Target, a dinitrogenase iron-molybdenum cofactor biosynthesis domain-containing protein from Eubacteriales: MAYKIAIASSDGKVVNQHFGHCRQFLIFENDETGRWKFVERRNTFPACKAGEHSEASMQYVVTLLEDCKAVAAAQIGLGAVQALTLAQIRAFCAVGLIEQVLEKVNETLNIKTES

Starting design, a 91-residue minibinder: SKLEELRELLLEMIDEMQDSQWSLYEQIKDKDEKFAKELMKMMKSVKKFKEMVKNTKMNDKNDKRFDSMSKRFQEENTDFMMRVYRKHLKQ

In silico complex, binder last:
């Protein structure tokens, strides 16, 4: 079954953005055989801003990614991980080449489905 | 419980950071001894943090402290890895 992953990247090469400060997510789709394709860029407002009243901004971003099975970002706070987990989106904290991160995410997600 | 779920989420984030650090270490250990030593020092600090999280009973005060510590480790890790990528692994 195909699934989507959201990548927090500013340059389209490296996962390098903080989830809460990210202004775009790059969406990739996997057919679960290891083939990845770029689907689209989704622009957004940062989920976190100065001040602690960003709950609506967090929910907007979580809803923006609701069709994704996972999201990968270089930095992500526990509050964001909780929000994503409640929406059944697996959060990955990783820095690296997008291709390497996508492979790691796929391996992790497939391992959990085998048990 | 809510607090134990937070601990599990934090431990998963730390595990993913450690995997990323080990993968990078394998790529640079023979290319740049200074970066490799710096990365190993960071990996030891993250390991100690992981053990602290595993061995500490979670409460409202601890979850905020651990979140703050985690954010600092994530920031240091990101800054370090981007320096390495810019110098050695950028394609």

The site centres on a target strand, R90 to A94, and the loops and helices around it. The target offers nonpolar side chains (V14, I76, L78, V81, F92, V95), positive charges (R90, K104) and backbone groups available for hydrogen bonding. The binder meets this surface with helices 1 and 3.

All structures and binding effects here come from a computer model's assessment of predicted interfaces, and none is measured. Each candidate changes the template, meaning the best binder so far, and is compared with it. Residues belong to the binder unless marked as the target's.

## Candidate 1

What does K90→N do in a binder loop?

Prediction: K90→N leaves the modelled interaction about the same. Lysine only grazes target K13, and so does asparagine. Removing a positive charge near another lysine might ease repulsion, but this contact seems too marginal to matter. The starting design remains the template.

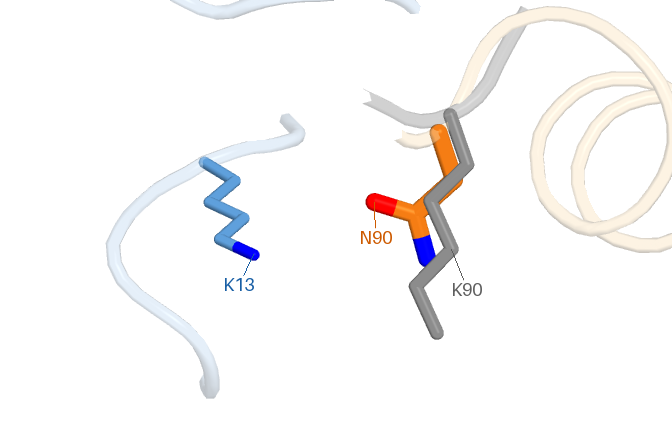
K90→N beside target K13, with the old side chain in gray, the new one in orange and the target in blue. These views use one predicted model apiece and draw its polar contacts as dashes; the text counts only contacts that most of the models share.

## Candidate 2

How does D67→T in helix 3 affect binding?

Prediction: With D67→T, expected binding is essentially unchanged. Aspartate rests against target L78 and hydrogen-bonds to its backbone, whereas threonine hardly reaches it. Elsewhere, Q27 gains a hydrogen bond to target Q100. Either that compensates or the original bond contributes little. The template keeps D67.

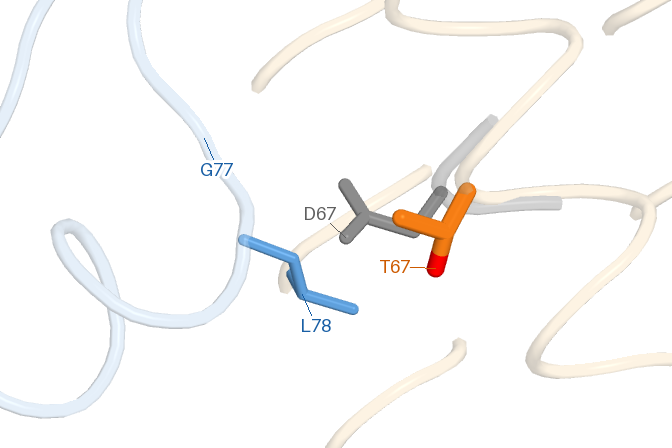
D67→T with target G77 and L78.

## Candidate 3

What follows from reversing a charge in helix 3 with E75→K?

Prediction: E75→K is predicted to improve binding. Both glutamate and lysine make only glancing contact with target Q75, so the contacts do not explain the gain. Longer-range electrostatics or an effect within the binder could contribute. K75 is carried forward in the new template.

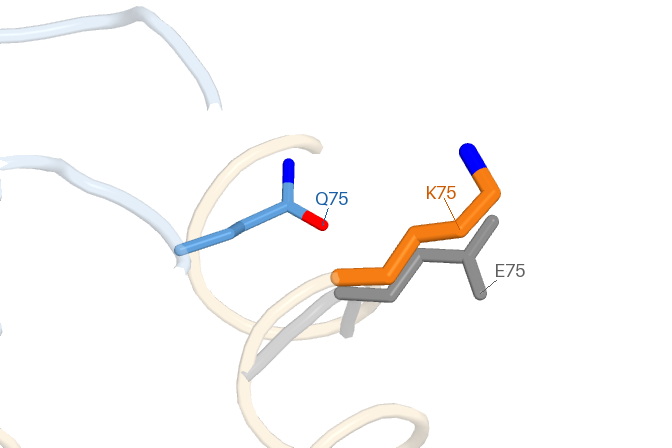
E75→K next to target Q75.

## Candidate 4

What happens when D67→G removes a side chain altogether?

Prediction: D67→G makes no appreciable difference to computed binding. Glycine has no lasting contact with the target, giving up both the packing and the backbone hydrogen bond at target L78, while Y85 picks up target L97. This suggests that the contacts of D67 are dispensable. The template stays as it is.

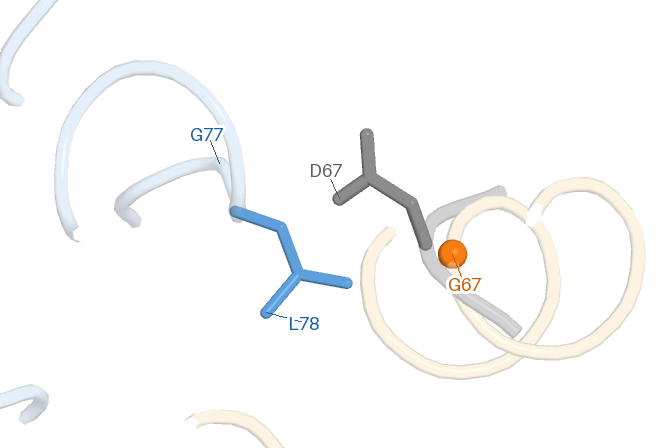
D67→G near target G77 and L78.

## Candidate 5

How does the interface respond to T78→W in helix 3?

Prediction: T78→W is predicted to impair binding severely. In the template, the small threonine sits against target A74, in a loop. With tryptophan, the binder cannot be placed reliably, so its new contacts are unknown. A reasonable inference is that the indole ring needs more room than this spot offers. T78 stays.

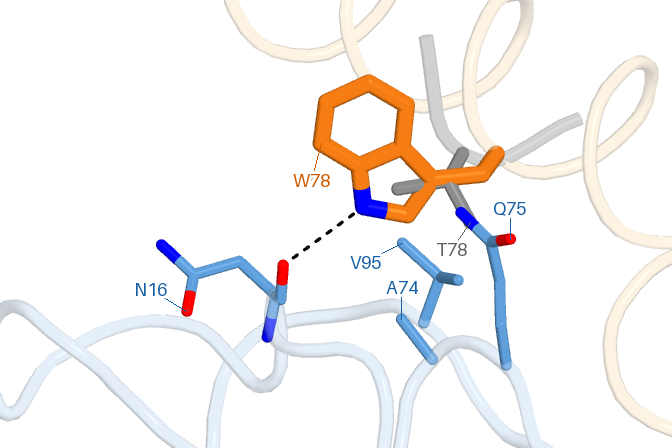
T78→W among target N16, A74, Q75 and V95.

## Candidate 6

What does Q74→H, one turn earlier in helix 3, do?

Prediction: The modelled interaction gets much weaker with Q74→H. Glutamine lies against target Q75 and C93 and hydrogen-bonds to the backbone of target I76. The histidine variant yields no dependable bound arrangement. Histidine can also form hydrogen bonds, but its rigid ring probably cannot reproduce the reach and angle of the flexible amide. Q74 is retained.

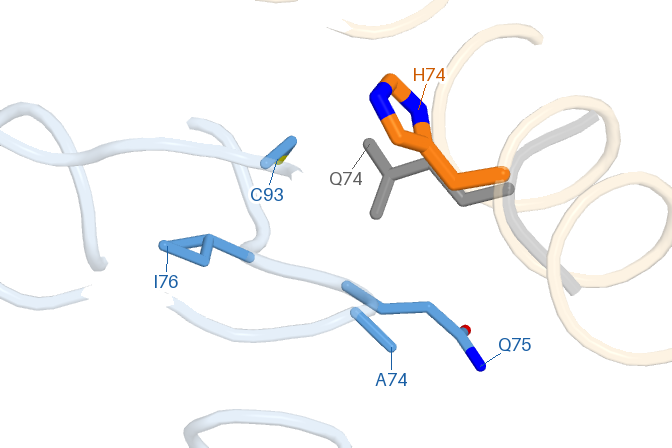
Q74→H with target A74, Q75, I76 and C93.

## Candidate 7

What is the effect of L10→V in helix 1?

Prediction: L10→V weakens the modelled interaction. Leucine only brushes target L78, and valine actually makes fuller contact with it, so the contacts do not account for the loss. Valine branches close to the backbone and generally suits helices less well than leucine, which may be the cost. The template keeps L10.

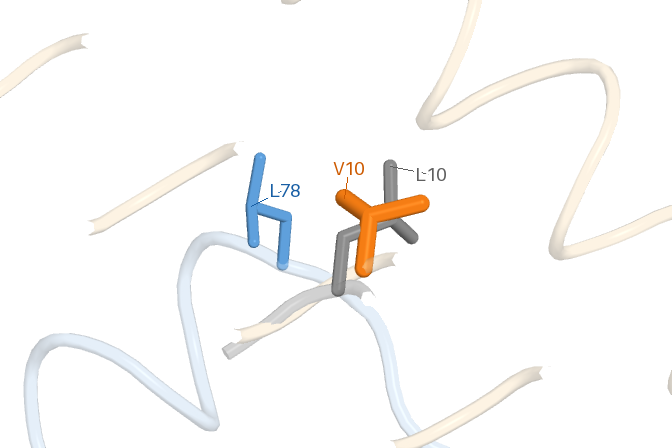
L10→V beside target L78.

## Candidate 8

What comes of shortening an acidic side chain in helix 1 with E16→D?

Prediction: E16→D is predicted to improve binding greatly. Like glutamate, aspartate forms a salt bridge with target R90, leans on target F92 and hydrogen-bonds to the backbone of target C93. It also fits snugly against that cysteine. Nearby, E12 settles against target R90 and M17 gains a backbone-to-backbone hydrogen bond with target C93, although Y85 loses target V14.

Being a methylene shorter, aspartate plausibly lets helix 1 approach the target strand while preserving the charge pair. D16 joins K75 in the template.

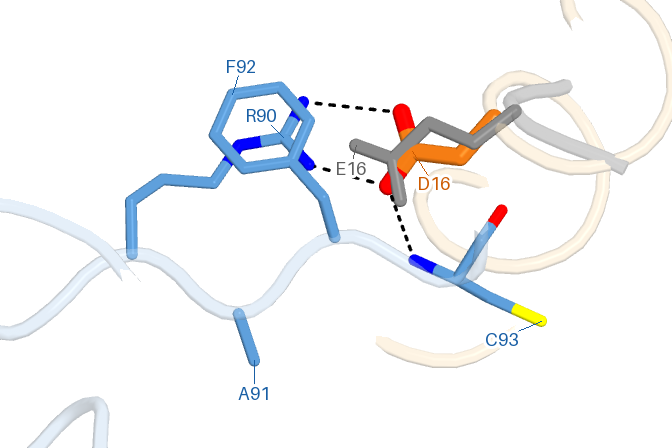
E16→D facing target R90, A91, F92 and C93.

## Candidate 9

How does E12→M/D16→Q, which neutralizes two acids in helix 1, fare?

Prediction: Computed binding falls sharply with E12→M/D16→Q. Both salt bridges to target R90 disappear. M12 only skims target V81 and A91, while Q16 still meets target F92 and C93 and hydrogen-bonds to the backbone of target A91 and C93. The M17 backbone bond and the salt bridge from D19 to target K104 are also lost.

Neutral hydrogen bonding seems a poor substitute for charge pairing here, though this candidate cannot separate the two changes. Neither enters the template at this step.

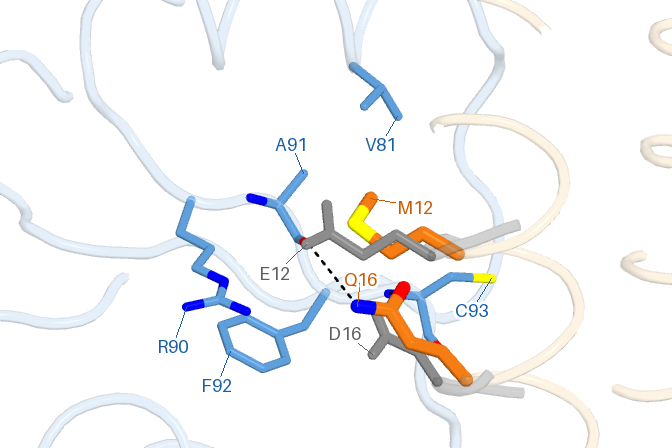
E12→M/D16→Q with target V81, R90, A91, F92 and C93.

## Candidate 10

What happens when S20→Y puts an aromatic ring on helix 1?

Prediction: S20→Y makes the modelled interaction far weaker. Tyrosine, like serine, hydrogen-bonds to the backbone of target V95, and it adds packing against target V95, V101 and K104. L10 gains contact with target L78, as do M13 and M17 with target C93. However, M13 leaves target L78 and V81, and D16 loses its bond to the target C93 backbone.

The ring probably pushes helix 1 out of its seat, so new contacts come at the expense of more valuable ones. S20 stays.

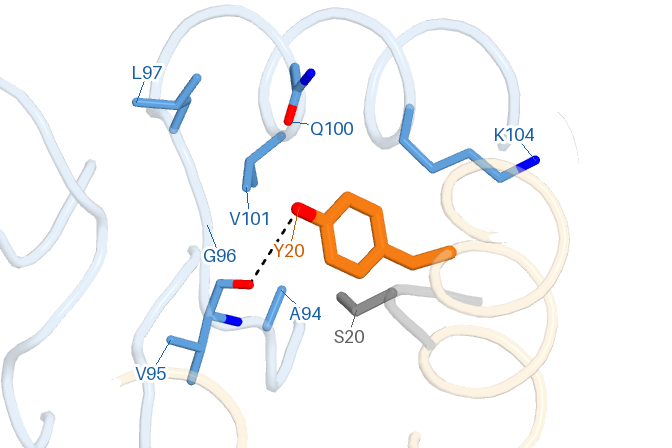
S20→Y near target V95, V101 and K104, with the old binder laid onto the new pose.

## Candidate 11

What does the nonpolar replacement D67→L do?

Prediction: Expected binding holds roughly steady with D67→L. Leucine maintains contact with target L78, but its side chain cannot hydrogen-bond to the backbone. Further along, T78 gains a bond to the backbone of target A74 and contact with target Q75. Position 67 appears to accept very different chemistries, and the template is unchanged.

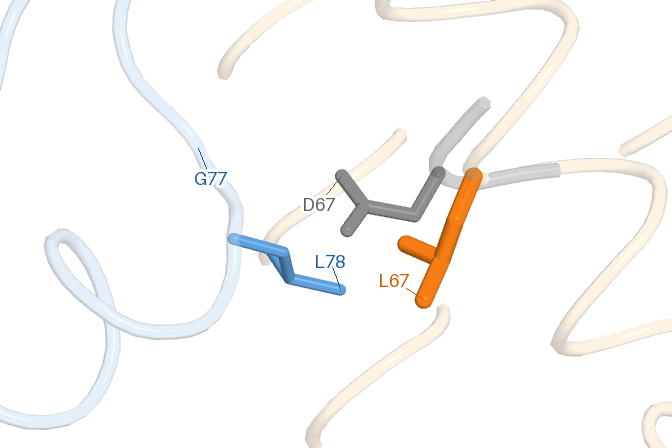
D67→L alongside target G77 and L78.

## Candidate 12

How does D16→L/D67→A, with a change in each contacting helix, turn out?

Prediction: D16→L/D67→A is expected to impair binding heavily. The new side chains cannot supply the D16 salt bridge to target R90 or the bonds from D16 and D67 to the target backbone, and no trustworthy complex emerges. Since position 67 tolerates other replacements, D16→L is the likelier cause, although it is not tested alone. Both aspartates remain.

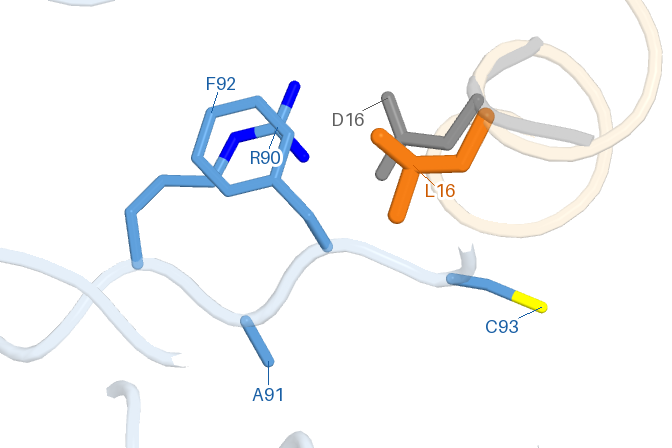
D16→L by target R90, A91, F92 and C93, with the variant laid onto the earlier design's pose.

## Candidate 13

What does D16→V do on its own?

Prediction: With D16→V, the modelled interaction gets much weaker. Valine still touches target F92 but loses the salt bridge to target R90 and the bond to the target C93 backbone. Along helix 1, L9, E12 and M13 lose packing with target Q82, R90 and L78 respectively, though L10 gains target L78. Nonpolar contact apparently cannot replace the carboxylate as an anchor. D16 is kept.

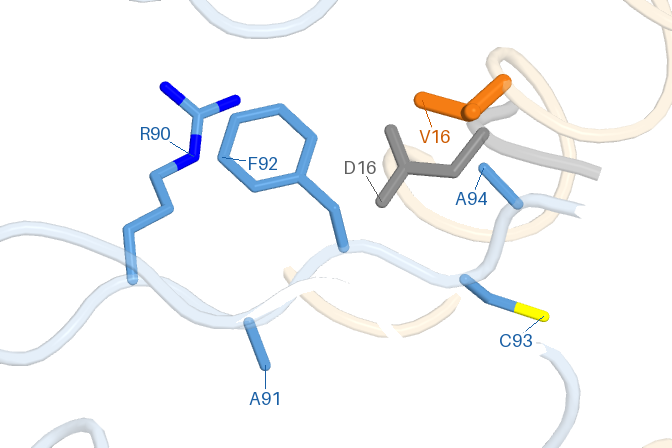
D16→V opposite the target strand from R90 to A94.

## Candidate 14

What results from D16→Q/Q27→E, which moves a negative charge along helix 1?

Prediction: D16→Q/Q27→E is predicted to impair binding. Q16 contacts target F92 and bonds to the backbone of target A91 and C93, but has no salt bridge to target R90. E27 merely grazes target Q100, where Q27 makes a hydrogen bond. The bonds from M17 and S20 to the target backbone also go.

Net charge is the same, which suggests that its placement matters, but either change could contribute to the loss. The pair is set aside.

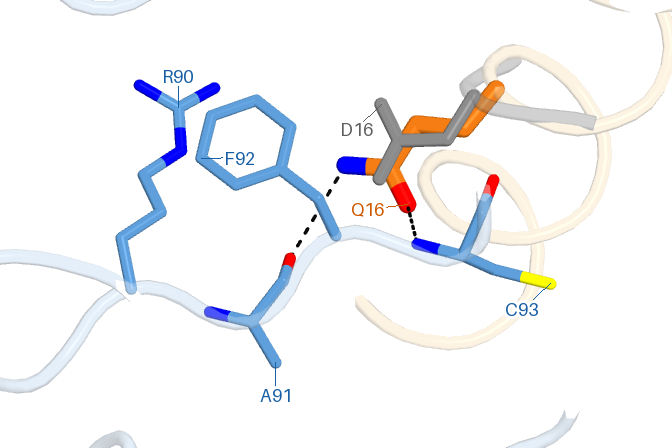
D16→Q with target R90, A91, F92 and C93.

## Candidate 15

How does the branched side chain of S20→I affect the interface?

Prediction: S20→I lowers computed binding. Isoleucine has no hydroxyl to bond with the backbone of target V95, and it makes only faint contact with target A94 and V95. L6 and M13 lose target L78, and D16 loses its bond to the target C93 backbone, while L10 and Y85 gain target L78 and V95 respectively. As with tyrosine, extra bulk seems to disturb helix 1. The template keeps serine.

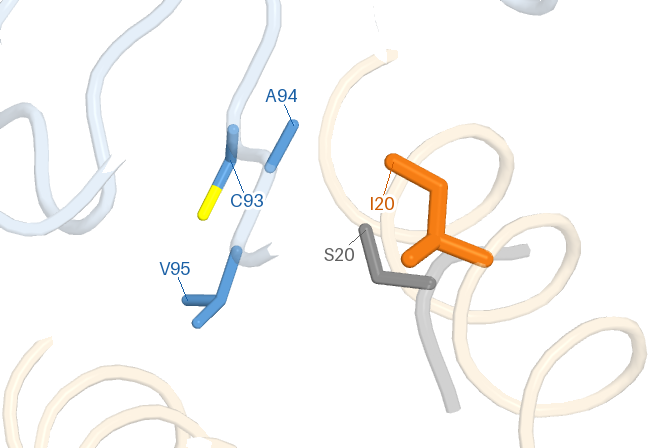
S20→I beside target C93, A94 and V95.

## Candidate 16

What does L6→K do near the start of helix 1?

Prediction: L6→K is about neutral for modelled binding. Lysine lies against target L78 and Q82 just as leucine does, presumably using the nonpolar stem of its side chain. D67 loses its packing and hydrogen bond with target L78, again at no evident cost. L6 stays in the template.

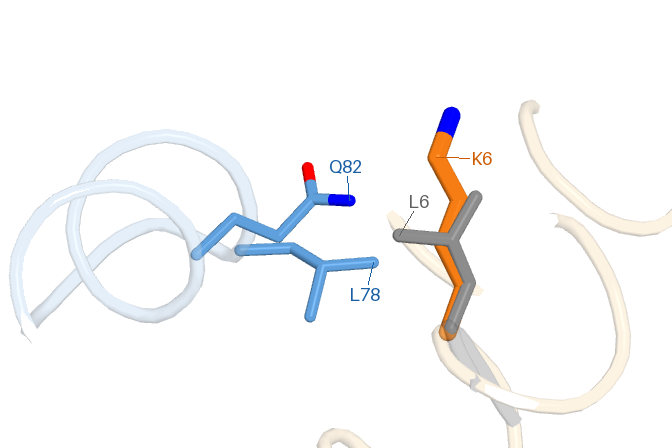
L6→K with target L78 and Q82.

## Candidate 17

What is the outcome of E12→M/M81→F, in helices 1 and 3?

Prediction: The modelled interaction gets stronger with E12→M/M81→F. M12 stays against target R90 without the salt bridge, while D16 retains its own. Where M81 meets only target V95, F81 spreads across target V14, V95 and G96. T78 trades target V95 for target N16, Y85 takes over target V14 from M82, and the M17 backbone bond is lost.

Broader coverage of the target loops by the ring is a plausible explanation, but neither change is tested alone. Both are carried forward.

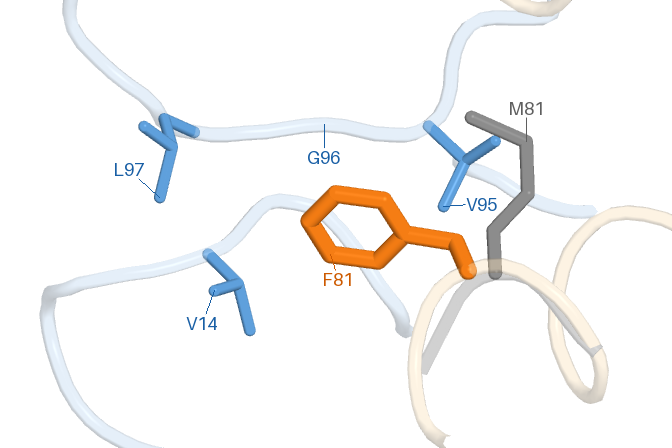
M81→F among target V14, V95, G96 and L97.

## Candidate 18

What happens with the neighbouring changes D16→P/M17→Q in helix 1?

Prediction: D16→P/M17→Q is predicted to impair binding greatly. The binder shifts on the target. P16 meets target K104 in place of target R90, F92 and C93, and Q17 loses even the light touch of M17 on target C93. L9 moves from target V81, Q82 and T85 to target A91, while K2 and E5 reach target Q82 and T85 respectively.

Proline removes the carboxylate and tends to distort helices, which could explain the shift, though a role for Q17 cannot be excluded. The template stands.

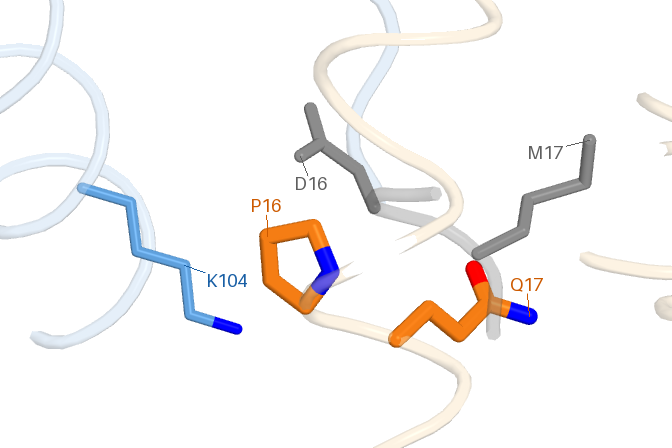
D16→P/M17→Q with target K104, the old binder laid onto the new pose.

## The resulting design

Candidate 17 ranks best overall. It carries E12→M/E16→D/E75→K/M81→F, has a confidently modelled interface and is predicted to bind far better than the start.

Final sequence: SKLEELRELLLMMIDDMQDSQWSLYEQIKDKDEKFAKELMKMMKSVKKFKEMVKNTKMNDKNDKRFDSMSKRFQKENTDFFMRVYRKHLKQ

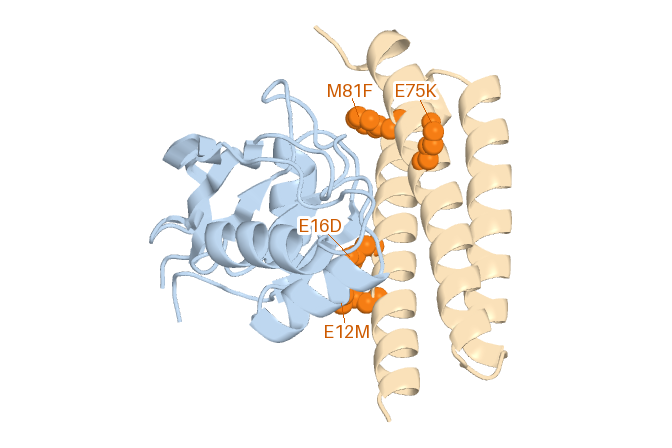
The whole final complex, with the target in pale blue, the binder in pale orange and the side chains that differ from the start as orange spheres.

## What this target wants

The predictions favor a short acid at binder position 16, pairing with target R90 and bonding to the backbone of target C93. Aspartate does much better than glutamate, and every candidate with an uncharged residue there falls behind. They also favor a small hydroxyl side chain at 20 and glutamine at 74, which bond to the backbone of target V95 and I76 respectively.

Nonpolar contacts surround these polar anchors. L9 and M13 cover the patch around target V81, while F81 and Y85 cover the loops around target V14 and V95 to L97. Phenylalanine at 81 is favored together with methionine at 12, so an acid at 12 appears optional when D16 is present. D19 pairs with target K104, though its importance is untested. Lysine at 75 and leucine at 10 are preferred for reasons the contacts do not reveal, and positions 6, 67 and 90 tolerate the replacements tried.

The predictions argue against removing the charge at 16, adding bulk at 20 or 78, and putting histidine at 74. Additional contacts appear to be a poor trade when they unseat helix 1 from the target strand.